# Tuning a nanobody against a GIY-YIG nuclease family protein

An isoleucine on one of the target's strands offered both its backbone and its side chain to the starting nanobody, amid a site built from strands, helices and loops. The target was a GIY-YIG nuclease family protein from Chitinibacteraceae. All structures and binding outcomes here came from computation, not from experiment.

Target sequence: MQPWFVYILQCRDGSLYTGVAVDVAKRFAAHQAGKGAKYTRAHPPESIALTLPCINRSVAQKIEYAIKQLSVQQKRCWIAGDLTQLAGRFAQNEKGIWLEPSPCLVFEDIPIVVVSDQL

Starting nanobody: EVQLQESGGGLVQAGGSLRLSCAASGSISRYNSLGWYRQAPGKQREVVAVIFSNSFTSYVDSVKGRFTISRDNAKNTVYLQMNSLKPEDTAVYYCNVYLAGGGGLNEWGKGTLVTVSS

Computed backbone of the complex, before any changes:
């Protein structure tokens, strides 16, 4: 079973783009060719910043949705390696692959609470 | 915060091989993304191969089966083994590392030229 990845691209202007794919390099190349998304056509991507391996497409899309609900500041906190709130709603196996959450603990319509200090 | 230096580029005939090295001035083990990108004349810099999430790799379709990215954390070095080279692989190859901490640190090497002659 091939994992799905949530990926975050750093764009040339410093902005971030979040997406999902099984083949991150191929998807990145599509973005650079103008065949990816409206956002990345206006904001050319320059590098792959972060990926999160997920057991399947469904988990990847749920995590992507949660990340897209975050402000830029909140995303920077998550990218800086503070995944505590994600770990509170999703589990990882021993290889670090993100798994389906427990059915009893999942609030699918409730966004992930980002642990960030809004100073 | 880390400096990157590529080496191993040069002139090679089509069908040949090269191994690129990217020596980092500091530890690479904590970086979220390690990769090789290339820029051909008149084109934008494009992804070639990346290592992410510590062990997963991804390659652009044009190099799959021919190129292999690897790393040696003890030597703080990222490698790109390039086999069955084609003229269209001619480009300046850049090493890149990305550390998410501290608001995102995106470090690039100075590049090494690879020329593949027919």
């Amino acid at each position: 079973m091939q994992p799905w990845f949530v990926y975050i691209l750093q764009c040339r202007d410093g902005s971030l783009y979040t997406g999902v794919a099984v083949d991150v390099a191929k998807r990145f190349a599509a973005h650079q060719a103008g065949k990816g998304a409206k956002y990345t056509r206006a904001h050319p991507p320059e590098s792959i910043a972060l990926t999160l391996p997920c057991i399947n497409r469904s988990v990847a899309q749920k995590i992507e949705y949660a990340i897209k609900q975050l402000s830029v500041q909140q995303k920077r906190c998550w990218i800086a390696g503070d995944l505590t709130q994600l770990a509170g709603r999703f589990a990882q196996n021993e290889k670090g692959i993100w798994l389906e959450p427990s059915p009893c603990l999942v609030f699918e319509d409730i966004p992930i609470v980002v642990v960030s200090d809004q100073l | 915060e880390v400096q990157l230096q590529e080496s191993g580029g040069g002139l090679v005939q089509a069908g040949g091989s090269l191994r690129l090295s990217c020596a980092a001035s500091g530890s690479i083990s904590r970086y979220n993304s390690l990769g090789w990108y290339r820029q051909a004349p008149g084109k934008q810099r494009e992804v070639v191969a990346v290592i992410f999430s510590n062990s997963f790799t991804s390659y652009v379709d044009s190099v799959k089966g021919r190129f292999t990215i690897s790393r040696d954390n003890a030597k703080n070095t990222v490698y790109l083994q390039m086999n069955s080279l084609k003229p269209e692989d001619t480009a300046v190859y850049y090493c890149n590392v990305y550390l998410a901490g501290g608001g995102g640190l995106n470090e690039w090497g100075k590049g090494t030229l690879v020329t593949v002659s027919s």

Numbering is sequential along each chain, with no antibody scheme applied. Each candidate made one substitution in the current lead, initially the starting nanobody.

## 1. Ser33Trp

Ser33Trp, in CDR1, was predicted to diminish binding sharply. The serine had hydrogen-bonded to the backbone of that isoleucine, target Ile48. With tryptophan the nanobody could not be placed reliably, perhaps because an indole would not fit so close to the strand.

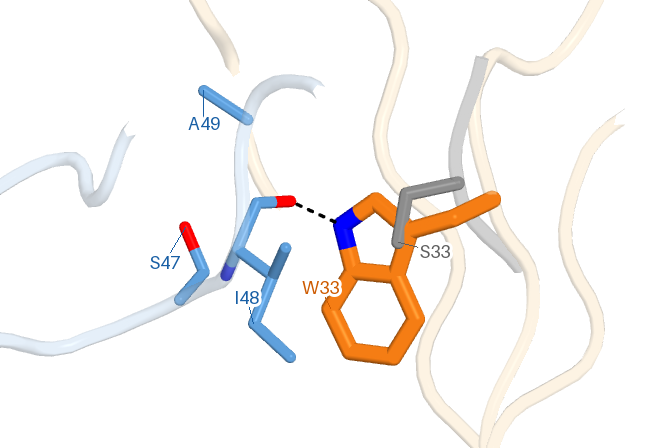
Ser33Trp beside target Ser47, Ile48 and Ala49, with the old side chain gray, the new one orange and target residues blue. The close-ups each come from a single predicted structure, whose polar contacts are dashed; the text goes by what most predictions agree on, which may be fewer bonds.

## 2. Ser58Arg

In CDR2, Ser58Arg also greatly diminished predicted binding. Ser58 had hydrogen-bonded to target Asp23 and the Ala25 backbone while resting against Ala25. Arginine gave no dependable complex, suggesting that its bulk outweighed any attraction to the aspartate.

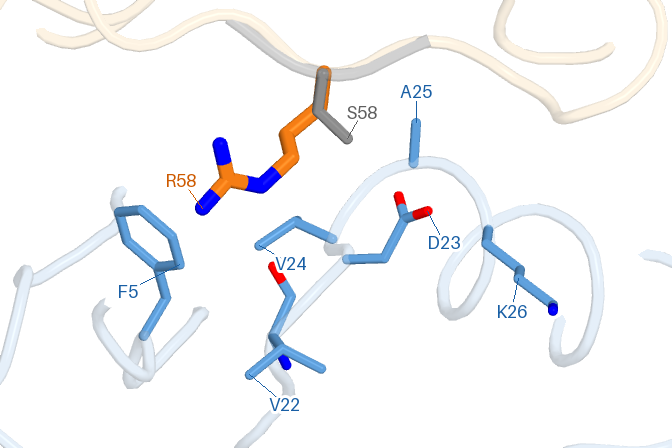
Ser58Arg, overlaid on the earlier pose, near target Asp23, Val24, Ala25 and Lys26.

## 3. Ser58Asp

Ser58Asp was predicted to diminish binding. Both of the serine's hydrogen bonds disappeared, and the aspartate only grazed target Val24, Ala25 and Thr51. A carboxylate cannot replace a hydroxyl as a donor, and target Asp23 may have repelled it.

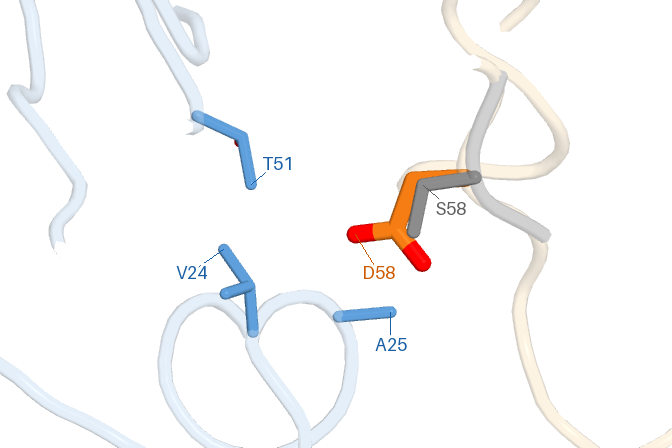
Ser58Asp near target Val24, Ala25 and Thr51, with the old binder overlaid on the new pose.

## 4. Asn106Arg

Predicted binding diminished steeply with Asn106Arg, in CDR3. The asparagine had hydrogen-bonded to Glu46 and Ser47 on a target strand. Despite the nearby glutamate, arginine yielded no trustworthy arrangement, possibly because it was too long for the spot.

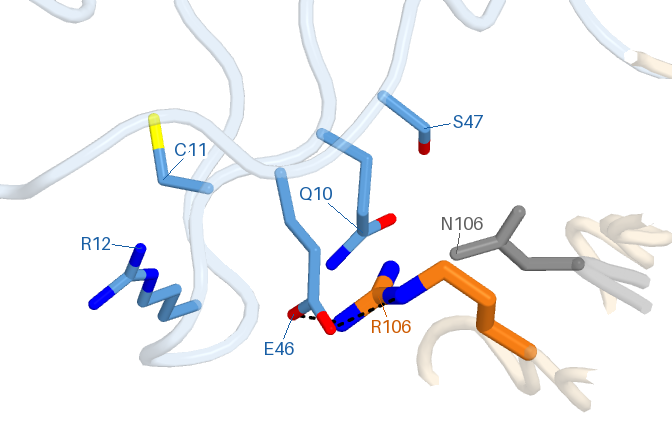
Asn106Arg with target Gln10, Arg12, Glu46 and Ser47.

## 5. Phe56Leu

The CDR2 substitution Phe56Leu was expected to diminish binding. The ring had covered target Pro3, Phe5, Pro53 and Ile97, whereas leucine reached only Phe5 and Pro53. This hydrophobic patch seemed to suit a broad aromatic face.

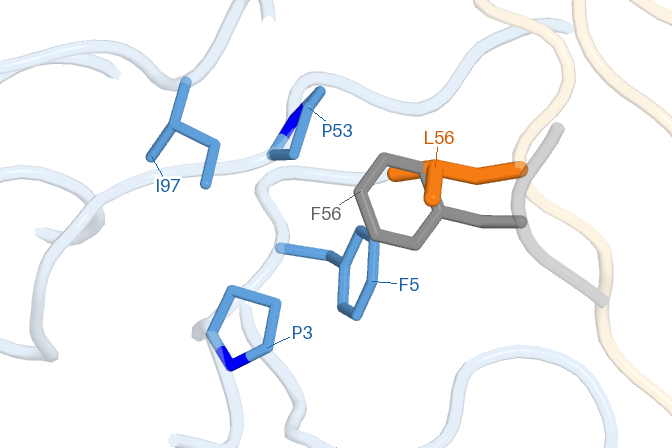
Phe56Leu with target Pro3, Phe5, Pro53 and Ile97.

## 6. Ser53Phe

Ser53Phe, also in CDR2, diminished computed binding. The serine had hydrogen-bonded to both backbone and side chain of target Thr51 and leaned on Pro53. Phenylalanine found no lasting partner, and a new contact between binder Tyr98 and target Ile79 apparently did not compensate.

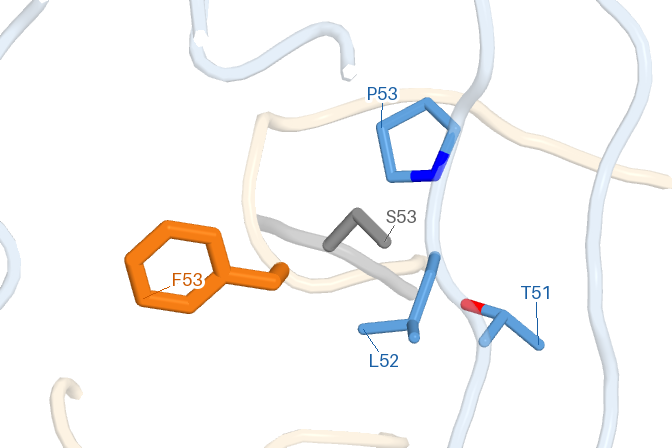
Ser53Phe beside target Thr51, Leu52 and Pro53.

## 7. Asn32Ile

With Asn32Ile in CDR1, binding was predicted to diminish. Isoleucine kept the asparagine's contact with target Leu50 and added Ile79, which also gained binder Tyr98 as a partner but lost Ala100. These exchanges did not readily explain the decline.

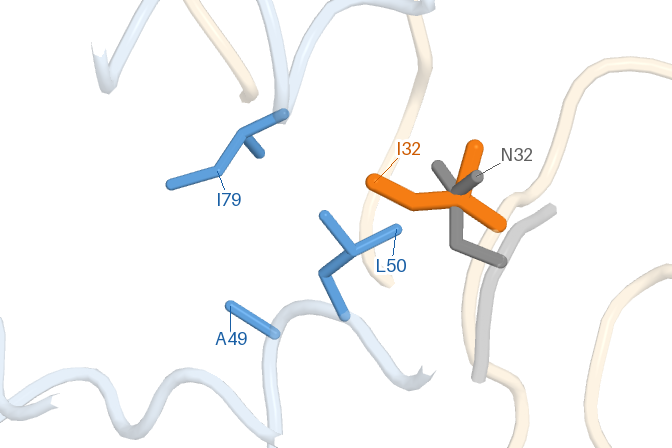
Asn32Ile with target Ala49, Leu50 and Ile79.

## 8. Ser58Phe

Ser58Phe diminished modelled binding. The ring settled against target Val24, but the hydrogen bonds to Asp23 and Ala25 were gone, and binder Phe52 lost its own contact with that valine. Nonpolar packing seemed a poor trade for the hydroxyl.

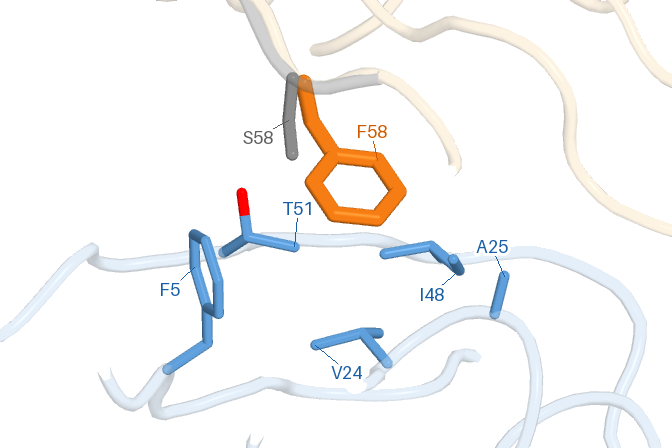
Ser58Phe near target Val24 and Ala25, with the old binder overlaid on the new pose.

## 9. Asn106Thr

Asn106Thr left predicted binding about the same and was not retained. Threonine merely brushed target Glu46 and Ser47, and binder Tyr98 lost its hydrogen bond to target Gln10. The asparagine's two hydrogen bonds thus appeared dispensable, at least with a small polar replacement.

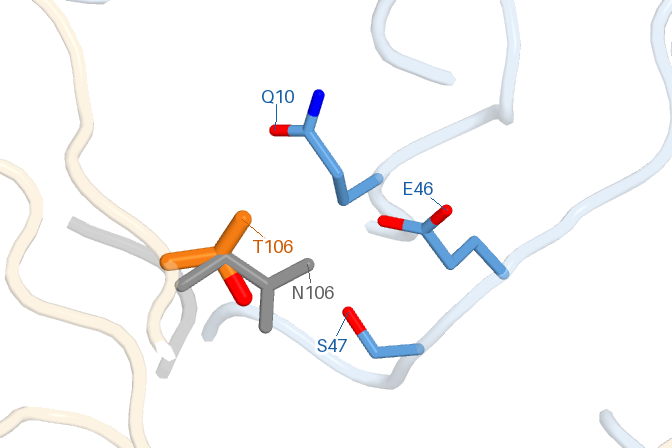
Asn106Thr with target Gln10, Glu46 and Ser47.

## 10. Asn106Gln

Predicted binding held steady with Asn106Gln. The amide, one methylene farther out, still hydrogen-bonded to target Glu46 and Ser47, consistent with a conservative exchange. The starting nanobody remained the current lead.

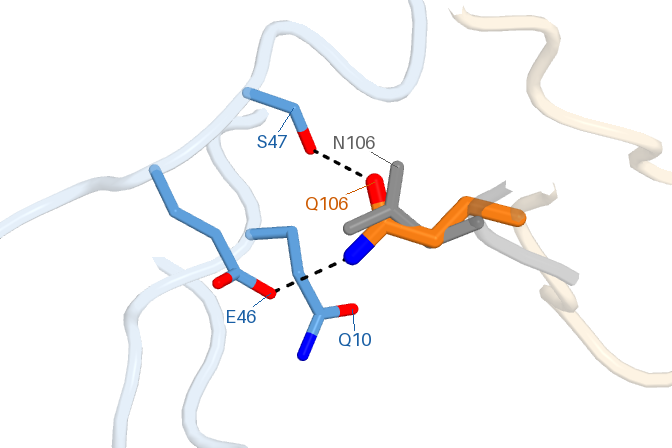
Asn106Gln with target Gln10, Glu46 and Ser47.

## 11. Ser53Ile

Ser53Ile was predicted to boost binding, and this candidate became the current lead. Isoleucine gave up the hydrogen bonds to target Thr51 without making a stable contact of its own, while binder Phe52 exchanged target Val24 for Ile48. The contacts did not explain the gain. Since phenylalanine had lost the same bonds and fared worse, a medium aliphatic residue may have suited the loop's shape.

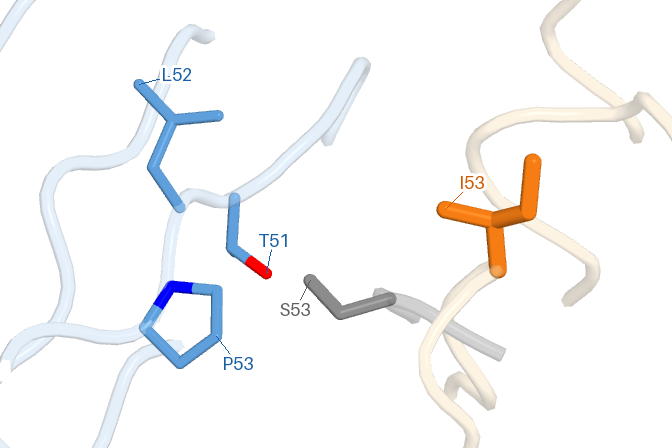
Ser53Ile beside target Thr51, Leu52 and Pro53.

## 12. Ala100Ser

Adding Ala100Ser, in CDR3, boosted predicted binding strongly, so the current lead now carried Ser53Ile + Ala100Ser. Alanine had rested on target Ile79 and Ala80, whereas serine only skimmed them and Gly81.

The gains lay elsewhere. Binder Asn32 formed hydrogen bonds to the backbones of target Ala49 and Ile79 and packed against Ala49, while framework Tyr37 let go of target Ser47 and Ile48. A small polar residue at position 100 may have let the nanobody settle in a way that favored CDR1.

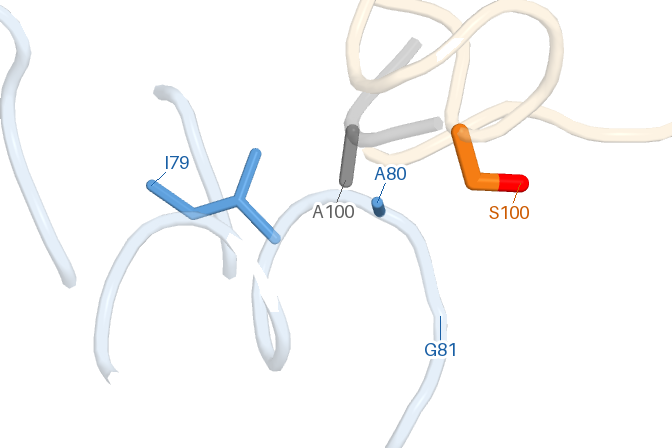
Ala100Ser with target Ile79, Ala80 and Gly81.

## 13. Ile53Leu

Ile53Leu made no appreciable difference to predicted binding, and isoleucine stayed. In the current lead it lightly touched target Thr51 and Pro53, and leucine was similarly marginal against Leu50 and Thr51. The branching of this side chain seemed to matter little.

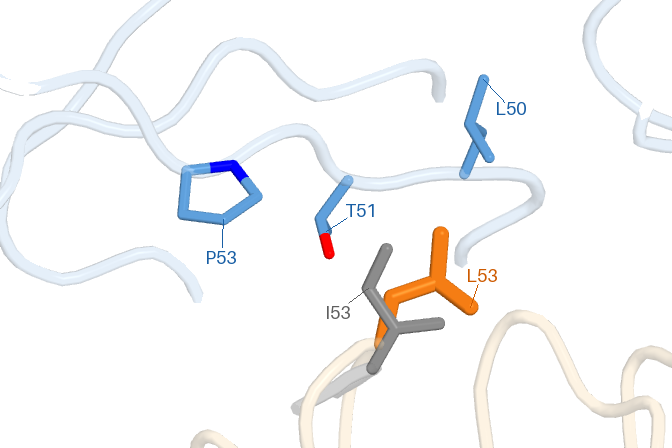
Ile53Leu with target Leu50, Thr51 and Pro53.

## 14. Asn106Val

Asn106Val was predicted to diminish binding. Valine lay against target Glu46 and Ser47 but could not make the current lead's hydrogen bond to Ser47. Similarly shaped threonine had been tolerated in the starting nanobody, which pointed to polarity as the missing property.

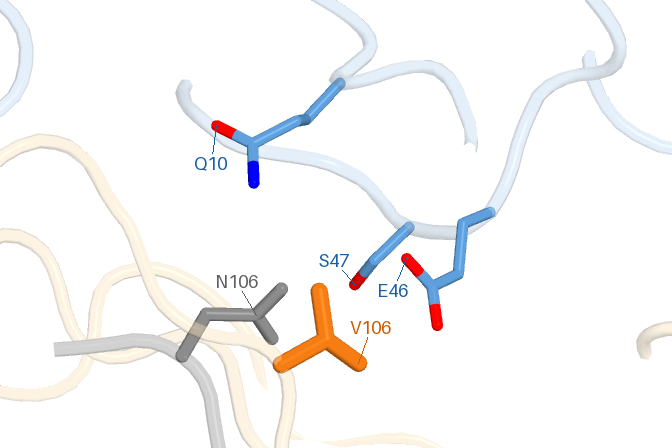
Asn106Val with target Gln10, Glu46 and Ser47.

## 15. Gly103Asn

Computed binding was essentially unchanged by Gly103Asn in CDR3, and it was not carried forward. Glycine had just grazed target Ala80, and asparagine made no persistent contact. A new backbone hydrogen bond between binder Gly101 and target Ala80 brought no evident benefit.

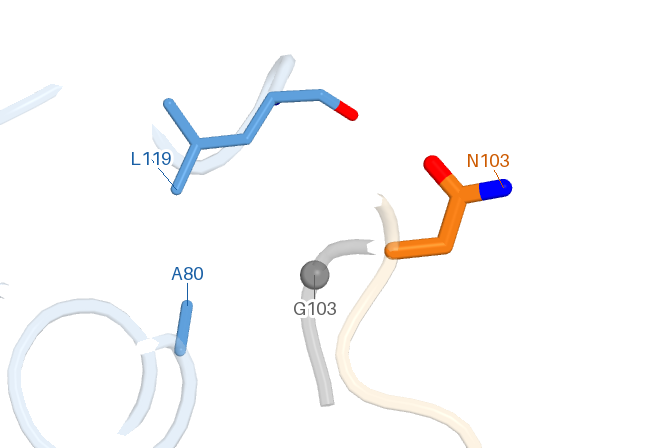
Gly103Asn with target Ala80 and Leu119.

## 16. Ser100Leu

Ser100Leu was expected to diminish binding severely. Where serine had hardly met the target, leucine pressed against its Leu50, Lys75 and Arg76. Binder Tyr37 recovered its earlier contacts, but binder Asn32 lost both hydrogen bonds to the target backbone. The larger side chain appeared to undo the rearrangement that had accompanied serine.

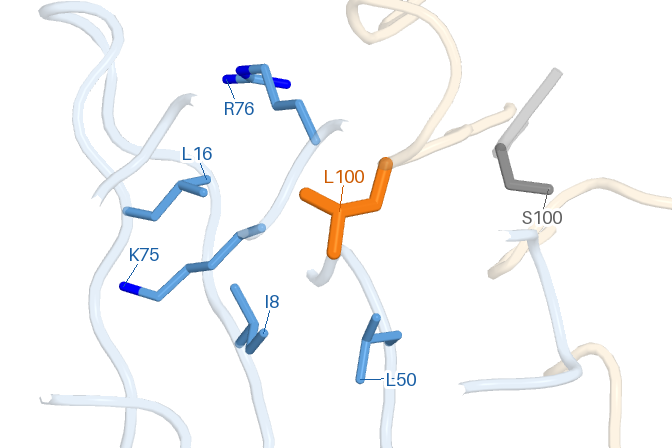
Ser100Leu near target Leu50, Lys75 and Arg76, with the old binder overlaid on the new pose.

## 17. Asn106Leu

Predicted binding diminished greatly with Asn106Leu. Leucine replaced the hydrogen bond to target Ser47 with packing against polar Gln10 and Glu46. Again binder Tyr37 regained its old contacts while binder Asn32 lost its hold on target Ala49, so the mismatch may have disturbed the wider interface.

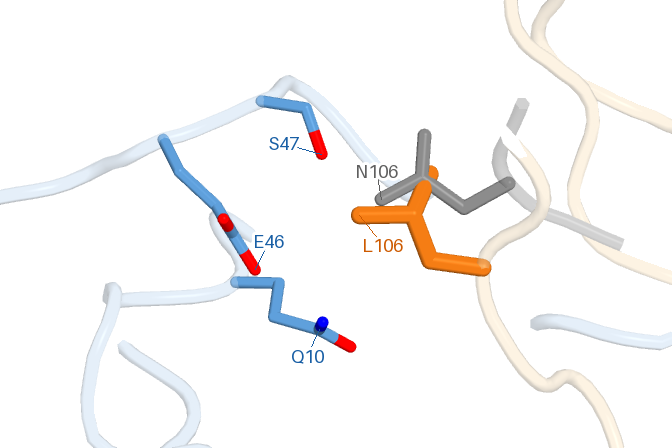
Asn106Leu with target Gln10, Glu46 and Ser47.

## 18. Ser58Asp

Ser58Asp, now made alongside Ser53Ile + Ala100Ser, was predicted to diminish binding sharply. Ser58 had still been hydrogen-bonded to target Asp23 and Ala25, and this time aspartate gave no reliable complex. Loss of the hydroxyl and charge repulsion remained plausible causes.

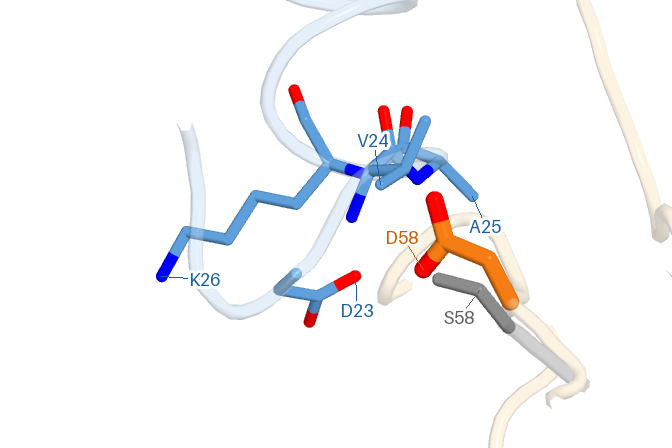
Ser58Asp, overlaid on the earlier pose, near target Asp23, Val24, Ala25 and Lys26.

## The final design and what the target favored

The best design was Ser53Ile + Ala100Ser, with a confidently modelled interface and predicted binding far above that of the starting nanobody.

Final sequence: EVQLQESGGGLVQAGGSLRLSCAASGSISRYNSLGWYRQAPGKQREVVAVIFINSFTSYVDSVKGRFTISRDNAKNTVYLQMNSLKPEDTAVYYCNVYLSGGGGLNEWGKGTLVTVSS

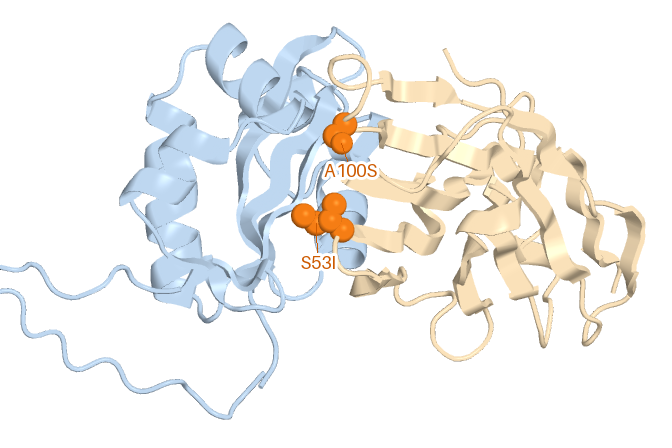
The final complex, with the target pale blue, the binder pale orange and the Ser53Ile + Ala100Ser side chains as orange spheres.

Binder Asn32, Ser33 and Tyr98 held the target strand around Ile48 and Ala49, with the tyrosine also hydrogen-bonding to target Gln10 and Arg76. Framework Tyr37 and Val47 covered target Phe28, and binder Asp61 and Lys64 formed salt bridges with target Lys26 and Asp23, respectively. Neither Tyr98 nor the framework was varied.

On the binder, the predictions favored small hydroxyl side chains at 33 and 58 and asparagine at 32, all bonding to target backbone, plus an aromatic ring at 56 for the hydrophobic patch. They also favored a medium aliphatic residue at 53, serine at 100 and a neutral polar residue at 106. They disfavored bulk at 33, 58 and 100, phenylalanine at 53, either charge at 58, and arginine or aliphatic residues at 106. Extra packing tended not to pay when it cost hydrogen bonds to the target's backbone.